# A nanobody against an Acinetobacter WG repeat-containing protein

The starting design was a 112-residue nanobody (VHH), modelled on the face of a WG repeat-containing protein from Acinetobacter. The target sequence may represent one domain of that protein. Nothing here rests on a binding measurement, and every structure and outcome was computed. Residues are numbered sequentially along each chain, without an antibody numbering scheme.

Target: MKRTEIFNNFQCPFINGIFLHNGEIFVLDYRNKDNATVDIVRKLNFFDDKVKKADLIDFDYMGQISYADYQIRYGEGSFGGDGVVGLFLKNELVWFLFLENSNPFCKAIIKDHIVFVQSTNGVIFSIPIDNPQLLQVVKNPDFL

Starting nanobody: EVQLVESGGGLVQAGGSLRLSCVASGIIVELSRLAWYRQPPGNERDWVATIIGDSTRYADSVKGRFTVSRDNAKNTLYLQMNSLEPEDTATYYCWDLDRRIWGQGTLVTVSS

The two are predicted to dock like this:
Amino acid sequence: MKRTEIFNNFQCPFINGIFLHNGEIFVLDYRNKDNATVDIVRKLNFFDDKVKKADLIDFDYMGQISYADYQIRYGEGSFGGDGVVGLFLKNELVWFLFLENSNPFCKAIIKDHIVFVQSTNGVIFSIPIDNPQLLQVVKNPDFL
Amino acid sequence: EVQLVESGGGLVQAGGSLRLSCVASGIIVELSRLAWYRQPPGNERDWVATIIGDSTRYADSVKGRFTVSRDNAKNTLYLQMNSLEPEDTATYYCWDLDRRIWGQGTLVTVSS
């Protein structure tokens, strides 16, 4: 099954990470105790055996916003504890974020070519549209 | 009409255990996507655990200590909470993921 068919069927590999259109995957470690942090811990490729053997998890988009020819769709994993974001250009998926334990993403804005997405538990992430691997937890949530 | 009614909260010492119940009416618990969330004092609601069919998932902060289960004959969802810590102090809510309905909540206070 092609990579785009999995995401078009509202599924993704059960890997905490950012999935790029070129097949690269940045595996993330998200922690939310006293101070929320997100870090890249490893890189994989979509064709790696570890990715091919991963279970698929269902997800749902719950909202979307537009920015020029981009569309940002955001939502939750099917178990209700995870957040998802998909960046689309002319209806083609450019990158996808699955963030385990983030809580659902319920709000998004775009400013200066950066997506800001908020989870239902109040944490906000900045995700540069052109370099989503540079995502960060926002320390000052004045934007939303 | 759908209702979710939580109970079983109370005051417990650290290291103790409690079992929370969520009695449902207007839905069939066995066929529903149901979750527990909690709201610590002064904070937003945070996901705890979910049961869908035979599958369960847990937030990292509660794995190994909390167990979600259900009794289909009683149409009731449970959360067994063991090895409680002061950080588990919160109002606990039952949540229907599809219908987006909360219960009233039940307060759990864990003393140090």
């Amino acid at each position: 099954m092609k990579r785009t068919e999995i995401f078009n069927n509202f599924q993704c590999p059960f890997i905490n990470g950012i999935f790029l259109h070129n097949g690269e995957i940045f595996v993330l470690d998200y922690r939310n105790k006293d101070n929320a942090t997100v870090d890249i811990v490893r890189k994989l490729n979509f064709f790696d055996d570890k990715v091919k053997k991963a279970d698929l998890i269902d997800f749902d988009y719950m909202g979307q916003i537009s920015y020029a020819d981009y569309q940002i769709r955001y939502g939750e994993g099917s178990f209700g504890g995870d957040g998802v974001v998909g960046l689309f250009l002319k209806n083609e998926l450019v990158w996808f974020l699955f963030l385990e334990n983030s809580n659902p993403f319920c709000k998004a804005i775009i400013k200066d070519h950066i997506v800001f997405v908020q989870s239902t538990n109040g944490v906000i992430f900045s995700i540069p549209i052109d370099n989503p691997q540079l995502l960060q937890v926002v320390k000052n949530p004045d934007f939303l | 009409e759908v209702q979710l009614v939580e109970s079983g909260g109370g005051l417990v010492q650290a290291g103790g255990s409690l079992r929370l119940s969520c009695v449902a009416s207007g839905i069939i618990v066995e066929l529903s996507r149901l979750a527990w969330y909690r709201q610590p004092p002064g904070n937003e609601r945070d996901w705890v655990a979910t049961i869908i069919g035979d599958s369960t998932r847990y937030a990292d902060s509660v794995k190994g200590r909390f167990t979600v289960s259900r009794d289909n004959a009683k149409n009731t969802l449970y959360l067994q909470m063991n090895s409680l810590e002061p950080e588990d102090t919160a109002t606990y809510y039952c949540w229907d993921l599809d219908r987006r309905i909360w219960g009233q909540g039940t307060l759990v206070t864990v003393s140090s």

The nanobody sat over the target loop running from Ser78 to Asp82. Its CDR2 residues Thr50, Ile52, Ser55 and Arg57, together with Leu97 of CDR3, gathered around target Phe79. Binder Arg33, Thr50 and Tyr37 hydrogen-bonded to the backbone of target Ser78, Phe79 and Gly80, respectively, while binder Trp47 lay against target Gly80 and Gly81.

Binder Arg57 also touched target Phe14 and formed salt bridges with Asp82 and Glu100. Binder Arg100 paired with target Glu76 and rested on Met62. From the framework, Asp46 and the Trp47 backbone hydrogen-bonded to target Asn103, Asp60 did so to target Asn101, and Glu44 leaned on target Asn121.

Each step changed the parent, meaning the best design up to that point.

## Step 1: S55K

With S55K applied, predicted binding to the target was reduced. Ser55 in CDR2 had rested against target Phe79, and the lysine variant could not be placed reliably on the target. A small, neutral side chain had become long and charged, but without a dependable model the cause of the loss remained open.

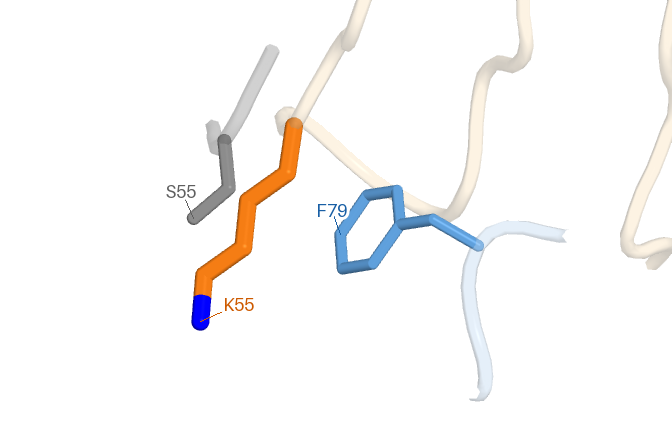
S55K beside target Phe79, with the old side chain in gray, the new one in orange and target residues in blue. The close-ups each come from a single predicted structure, whose polar contacts are dashed; the description keeps to bonds found in a majority of the models.

## Step 2: A59G

Owing to A59G, the modelled complex strengthened. Ala59 in CDR2 had only grazed target Asn101, and glycine made no lasting contact at all. Added backbone freedom may have helped the neighboring binder residues Arg57 and Asp60 settle, although the contacts did not show this. A59G was carried forward.

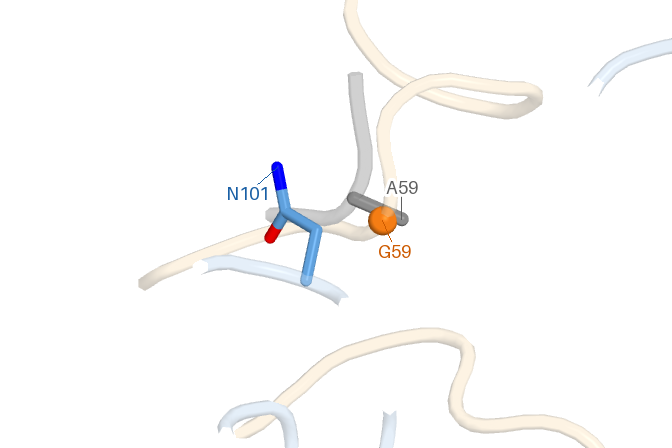
A59G near target Asn101.

## Step 3: L97F

Once the binder acquired L97F, the complex was expected to be much less stable. Leu97 in CDR3 had lain against target Phe79, whereas the phenylalanine variant had no trustworthy binding pose. Aromatic rings often pair well, but this site seemed to depend on the particular size and shape of leucine.

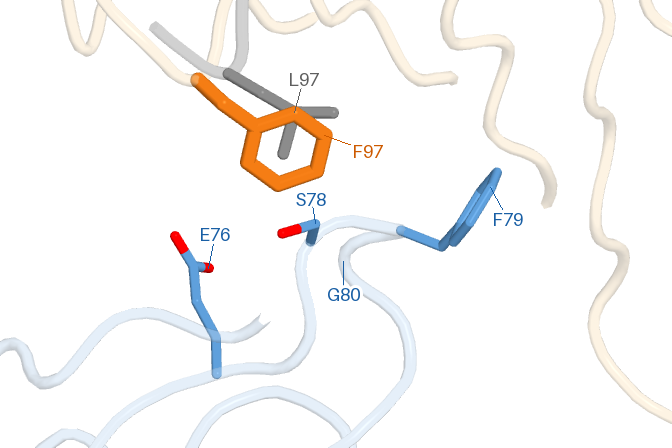
L97F with target Glu76, Ser78, Phe79 and Gly80.

## Step 4: L97W

The interface with L97W was likely far poorer than the parent's. A still larger ring system replaced the leucine next to target Phe79, and again no convincing arrangement emerged. Extra hydrophobic surface helps only where it fits, and the rigid indole probably did not.

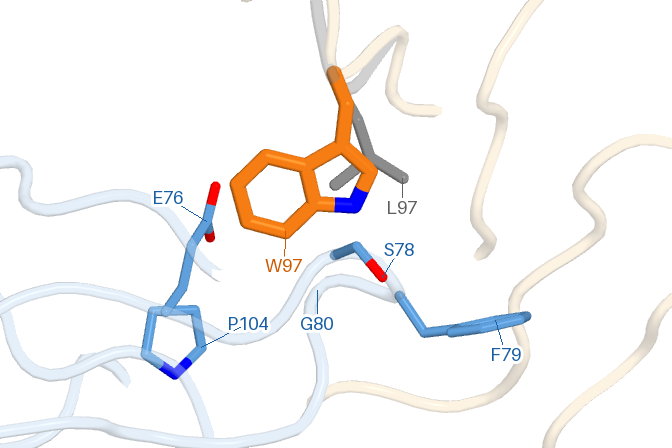
L97W laid onto the earlier design's pose, with target Glu76, Ser78, Phe79, Gly80 and Pro104.

## Step 5: L34I

The predicted affinity conferred by L34I exceeded that of the parent. Neither leucine nor isoleucine at this CDR1 position held a contact with the target. Elsewhere, binder Trp47 gained a hydrogen bond to the backbone of target Phe79, while binder Asp46 lost one that the parent had made to target Asn121. The β-branched side chain may have adjusted the nanobody's internal packing and, through it, the binding face. L34I joined A59G in the parent.

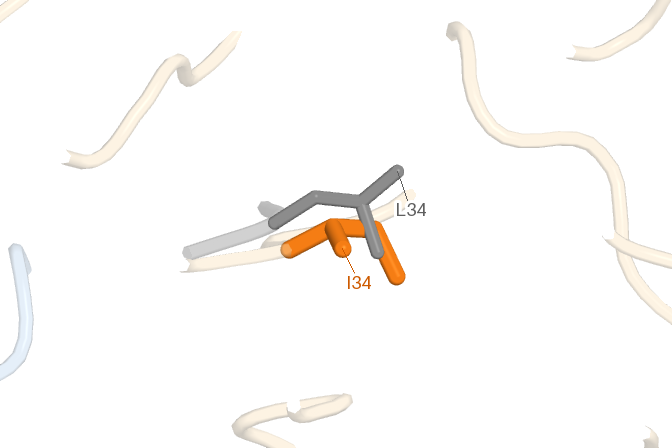
L34I, with no target residue close enough to be drawn.

## Step 6: S55G

With S55G in place, binding was predicted to weaken. Serine had packed against target Phe79, but glycine scarcely reached it. Binder Arg100 regained its contact with target Met62, which was not enough to compensate. Removing the side chain plausibly left an edge of the Phe79 ring less well covered.

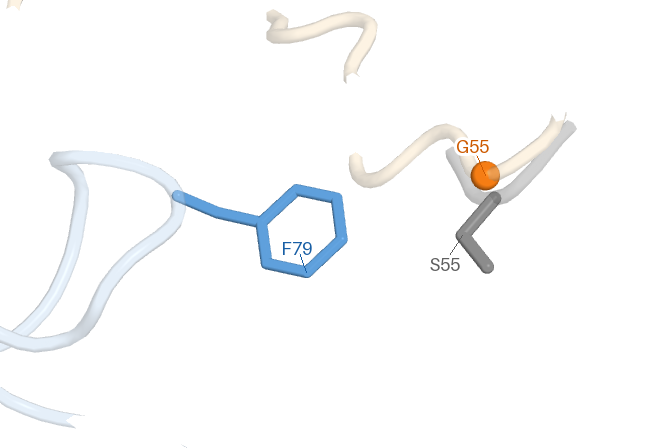
S55G beside target Phe79.

## Step 7: A35H/T50I

Owing to A35H/T50I, the computed complex weakened greatly. Ala35 in CDR1 had brushed target Phe79, and Thr50 in CDR2 had both touched that residue and hydrogen-bonded to its backbone. The double variant yielded no reliable pose. Isoleucine lacks the hydroxyl for that bond, and histidine brings a polar ring to a possibly tight space, so either change or both could have been responsible.

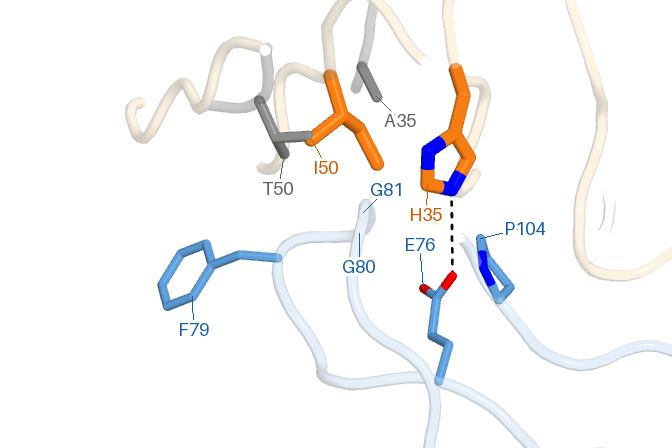
A35H/T50I with target Glu76, Phe79, Gly80, Gly81 and Pro104.

## Step 8: T50S

When the binder took on T50S, the complex was predicted to be less stable. Serine preserved both the hydrogen bond to the backbone of target Phe79 and the packing against it, so the contacts alone did not explain the decline. Threonine's extra methyl group may have filled space or held the hydroxyl in a favorable orientation.

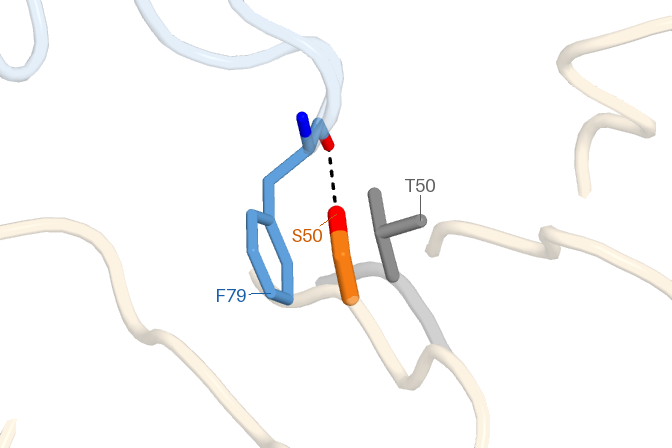
T50S beside target Phe79.

## Step 9: I52S/R57D

The modelled interface for I52S/R57D fell far short of the parent's. In CDR2, Ile52 had covered target Phe79, while Arg57 had touched Phe14 and Phe79 and paired with Asp82 and Glu100. The variant could not be positioned with confidence. It both removed hydrophobic surface and put a negative charge by an acidic patch, and the effects could not be separated.

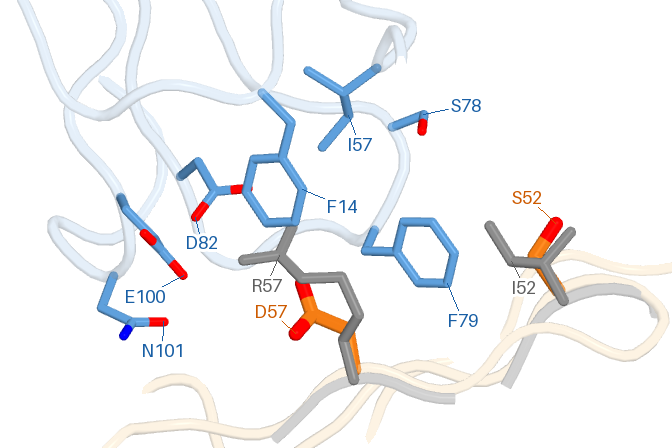
I52S/R57D laid onto the earlier design's pose, with target Phe14, Ile57, Ser78, Phe79, Asp82, Glu100 and Asn101.

## Step 10: E30R/S55K

The affinity expected from E30R/S55K surpassed that of the parent. Position 30 in CDR1 made no stable target contact as either glutamate or arginine. Lys55 lay against target Phe79, as serine had, presumably using the hydrocarbon part of its side chain.

Together the changes made the binder more positive, which could suit this acidic face. Yet S55K alone had fared worse in step 1, before A59G and L34I were present, and E30R was not tested alone. The gain could therefore be assigned only to the pair in this background. Both changes were carried forward.

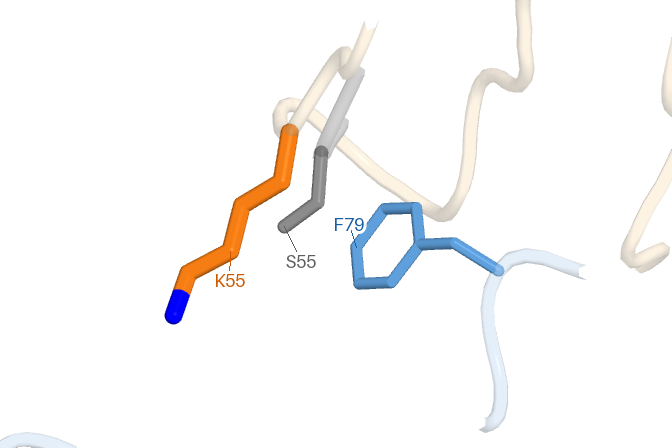
S55K beside target Phe79.

## Step 11: R57E

With R57E applied, predicted binding dropped sharply. The parent's arginine had lain along target Phe14 and Phe79 and reached Asp82 and Glu100, but the glutamate variant found no dependable placement. Here the charge reversal stood alone. It most likely turned attraction to the target's carboxylates into repulsion.

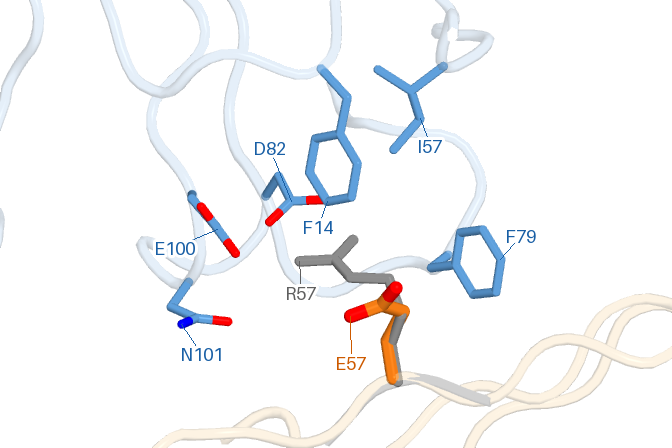
R57E laid onto the earlier design's pose, with target Phe14, Ile57, Phe79, Asp82, Glu100 and Asn101.

## Step 12: I52W

As a result of I52W, the modelled complex weakened. Tryptophan kept isoleucine's contact with target Phe79 and extended to Ser78, so touching more of the target brought no benefit. The compact, branched isoleucine may simply have matched the Phe79 ring better than a broad, flat indole did.

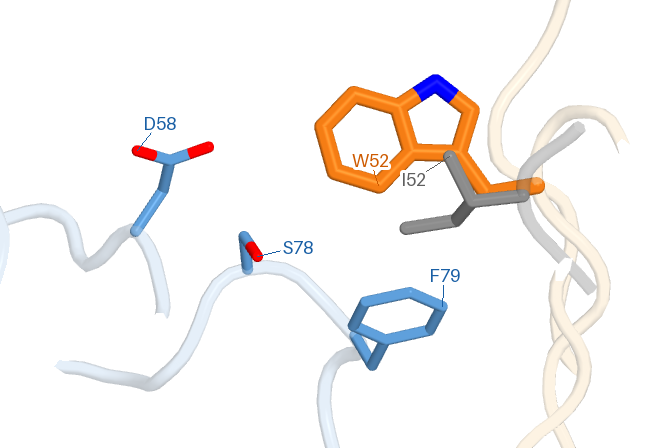
I52W with target Asp58, Ser78 and Phe79.

## Step 13: L97S

Given L97S, the complex was expected to be far less stable. The CDR3 leucine against target Phe79 became a small polar residue, and no credible pose was obtained. Serine probably left part of the ring uncovered. Alongside the aromatic variants, this suggested that the site was sensitive to shrinking as well as to enlargement.

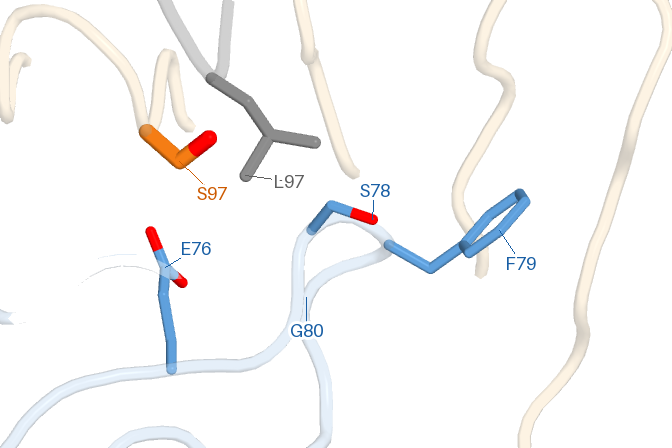
L97S with target Glu76, Ser78, Phe79 and Gly80.

## Step 14: R57K/R100Y

The interface with R57K/R100Y was likely much worse than the parent's. Lys57 retained the contact with target Phe79 and the salt bridge to Glu100, but lost Phe14 and Asp82. In CDR3, Tyr100 only skimmed target Glu76, with which arginine had formed a salt bridge. Binder Leu97 also came away from target Phe79.

Lysine's single amino group cannot span neighboring carboxylates as readily as a guanidinium group, and tyrosine offers no positive charge. Either shortcoming may have contributed.

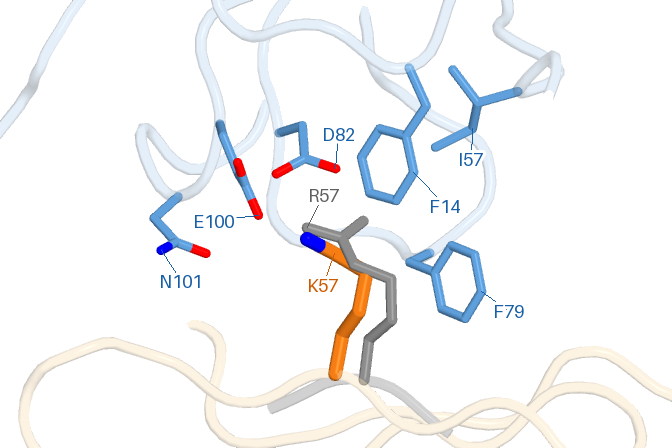
R57K with target Phe14, Ile57, Phe79, Asp82, Glu100 and Asn101.

## Step 15: L97M

The computed affinity conferred by L97M trailed that of the parent by a wide margin. Methionine still packed against target Phe79 and also reached Gly80. However, binder Arg100 lost its salt bridge to target Glu76, and binder Asp60 no longer packed against target Asn101. An unbranched side chain of similar volume apparently seated the nanobody differently, which pointed again to the importance of leucine's shape.

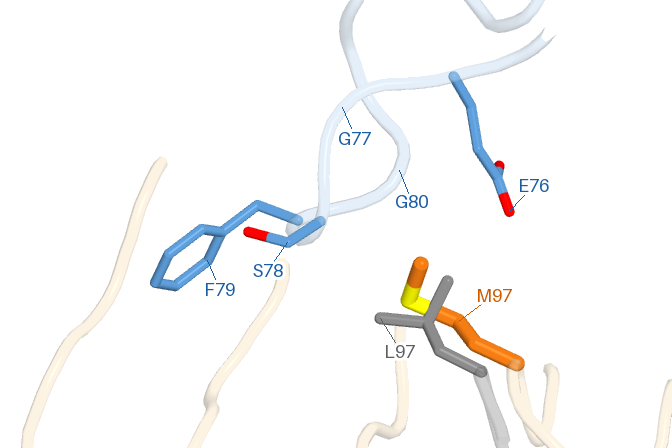
L97M with target Glu76, Gly77, Ser78, Phe79 and Gly80.

## Step 16: R57A

With R57A introduced, predicted binding was greatly reduced. Alanine still touched target Phe79, but the contact with Phe14 and the salt bridges to Asp82 and Glu100 were gone. Because no negative charge had been added, repulsion could not account for this loss. Arginine's own reach and charge seemed to be contributing.

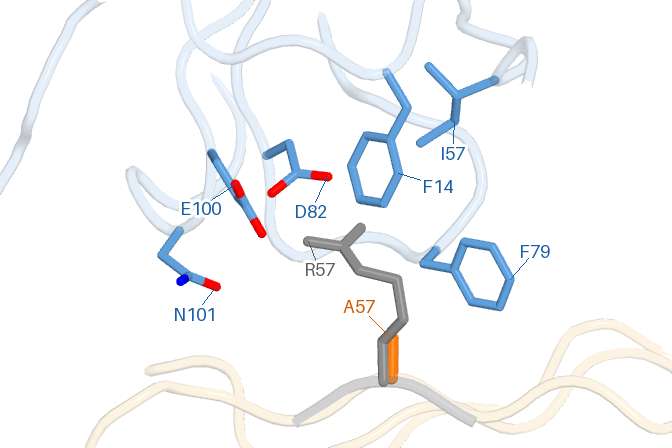
R57A with target Phe14, Ile57, Phe79, Asp82, Glu100 and Asn101.

## Step 17: L97G

Owing to L97G, the modelled complex weakened severely. Glycine removed the side chain that had rested on target Phe79, and the variant had no well-defined pose. It may have both opened a cavity and loosened CDR3, consistent with a site that needed a closely fitting hydrophobic residue.

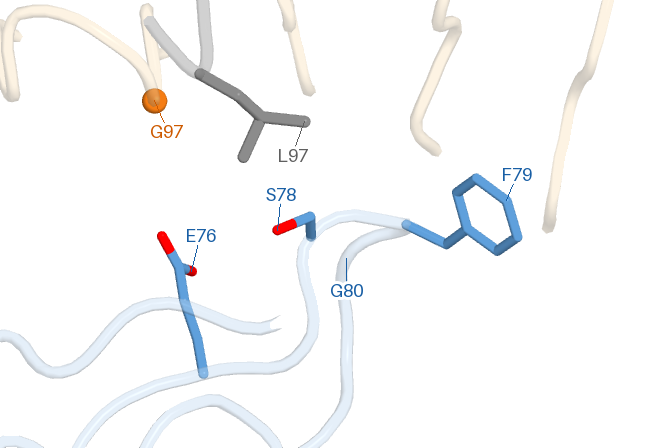
L97G with target Glu76, Ser78, Phe79 and Gly80.

## The resulting design

The best design came from step 10 and carried E30R/L34I/S55K/A59G. Its predicted binding was far better than that of the starting nanobody, and its interface was modelled with confidence.

Final nanobody: EVQLVESGGGLVQAGGSLRLSCVASGIIVRLSRIAWYRQPPGNERDWVATIIGDKTRYGDSVKGRFTVSRDNAKNTLYLQMNSLEPEDTATYYCWDLDRRIWGQGTLVTVSS

Of the changed residues, only Lys55 made steady contact with the target. Relative to the start, binder Arg33 had added a salt bridge to target Asp60, and binder Trp47 a hydrogen bond to the backbone of target Phe79. Binder Asp60 now also packed against target Asn101, while binder Arg100 no longer rested on target Met62.

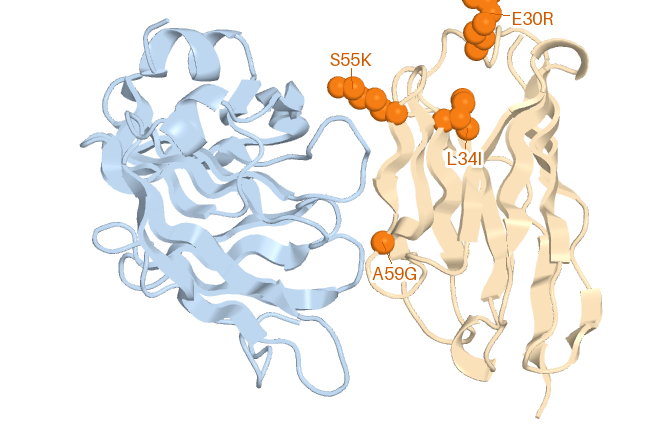
The whole final complex, with the target in pale blue, the binder in pale orange and the side chains that differ from the start as orange spheres.

## What the target wants from a binder

The predictions favored a close enclosure of target Phe79, with binder Leu97 and Ile52 supplying branched aliphatic surfaces and Thr50 supplying both packing and a backbone hydrogen bond. Around it, they favored positive charge facing the target's acids: binder Arg57 toward Asp82 and Glu100, Arg100 toward Glu76, and Arg33 toward target Asp60. The evidence was strongest for Arg57, since Arg100 was changed only in combination and Arg33 was left untouched. The framework contacts of binder Tyr37, Trp47, Asp46, Glu44 and Asp60 persisted in the best model but were not tested directly.

The models disfavored every replacement tried for binder Leu97, acidic or small residues at 57, tryptophan at 52, serine at 50 and glycine at 55. Lysine at 55 was favored only alongside Arg30, in a binder already carrying Ile34 and Gly59. Overall, the predictions favored preserving the close fit around target Phe79 and seeking gains at the rim of the interface and just behind it.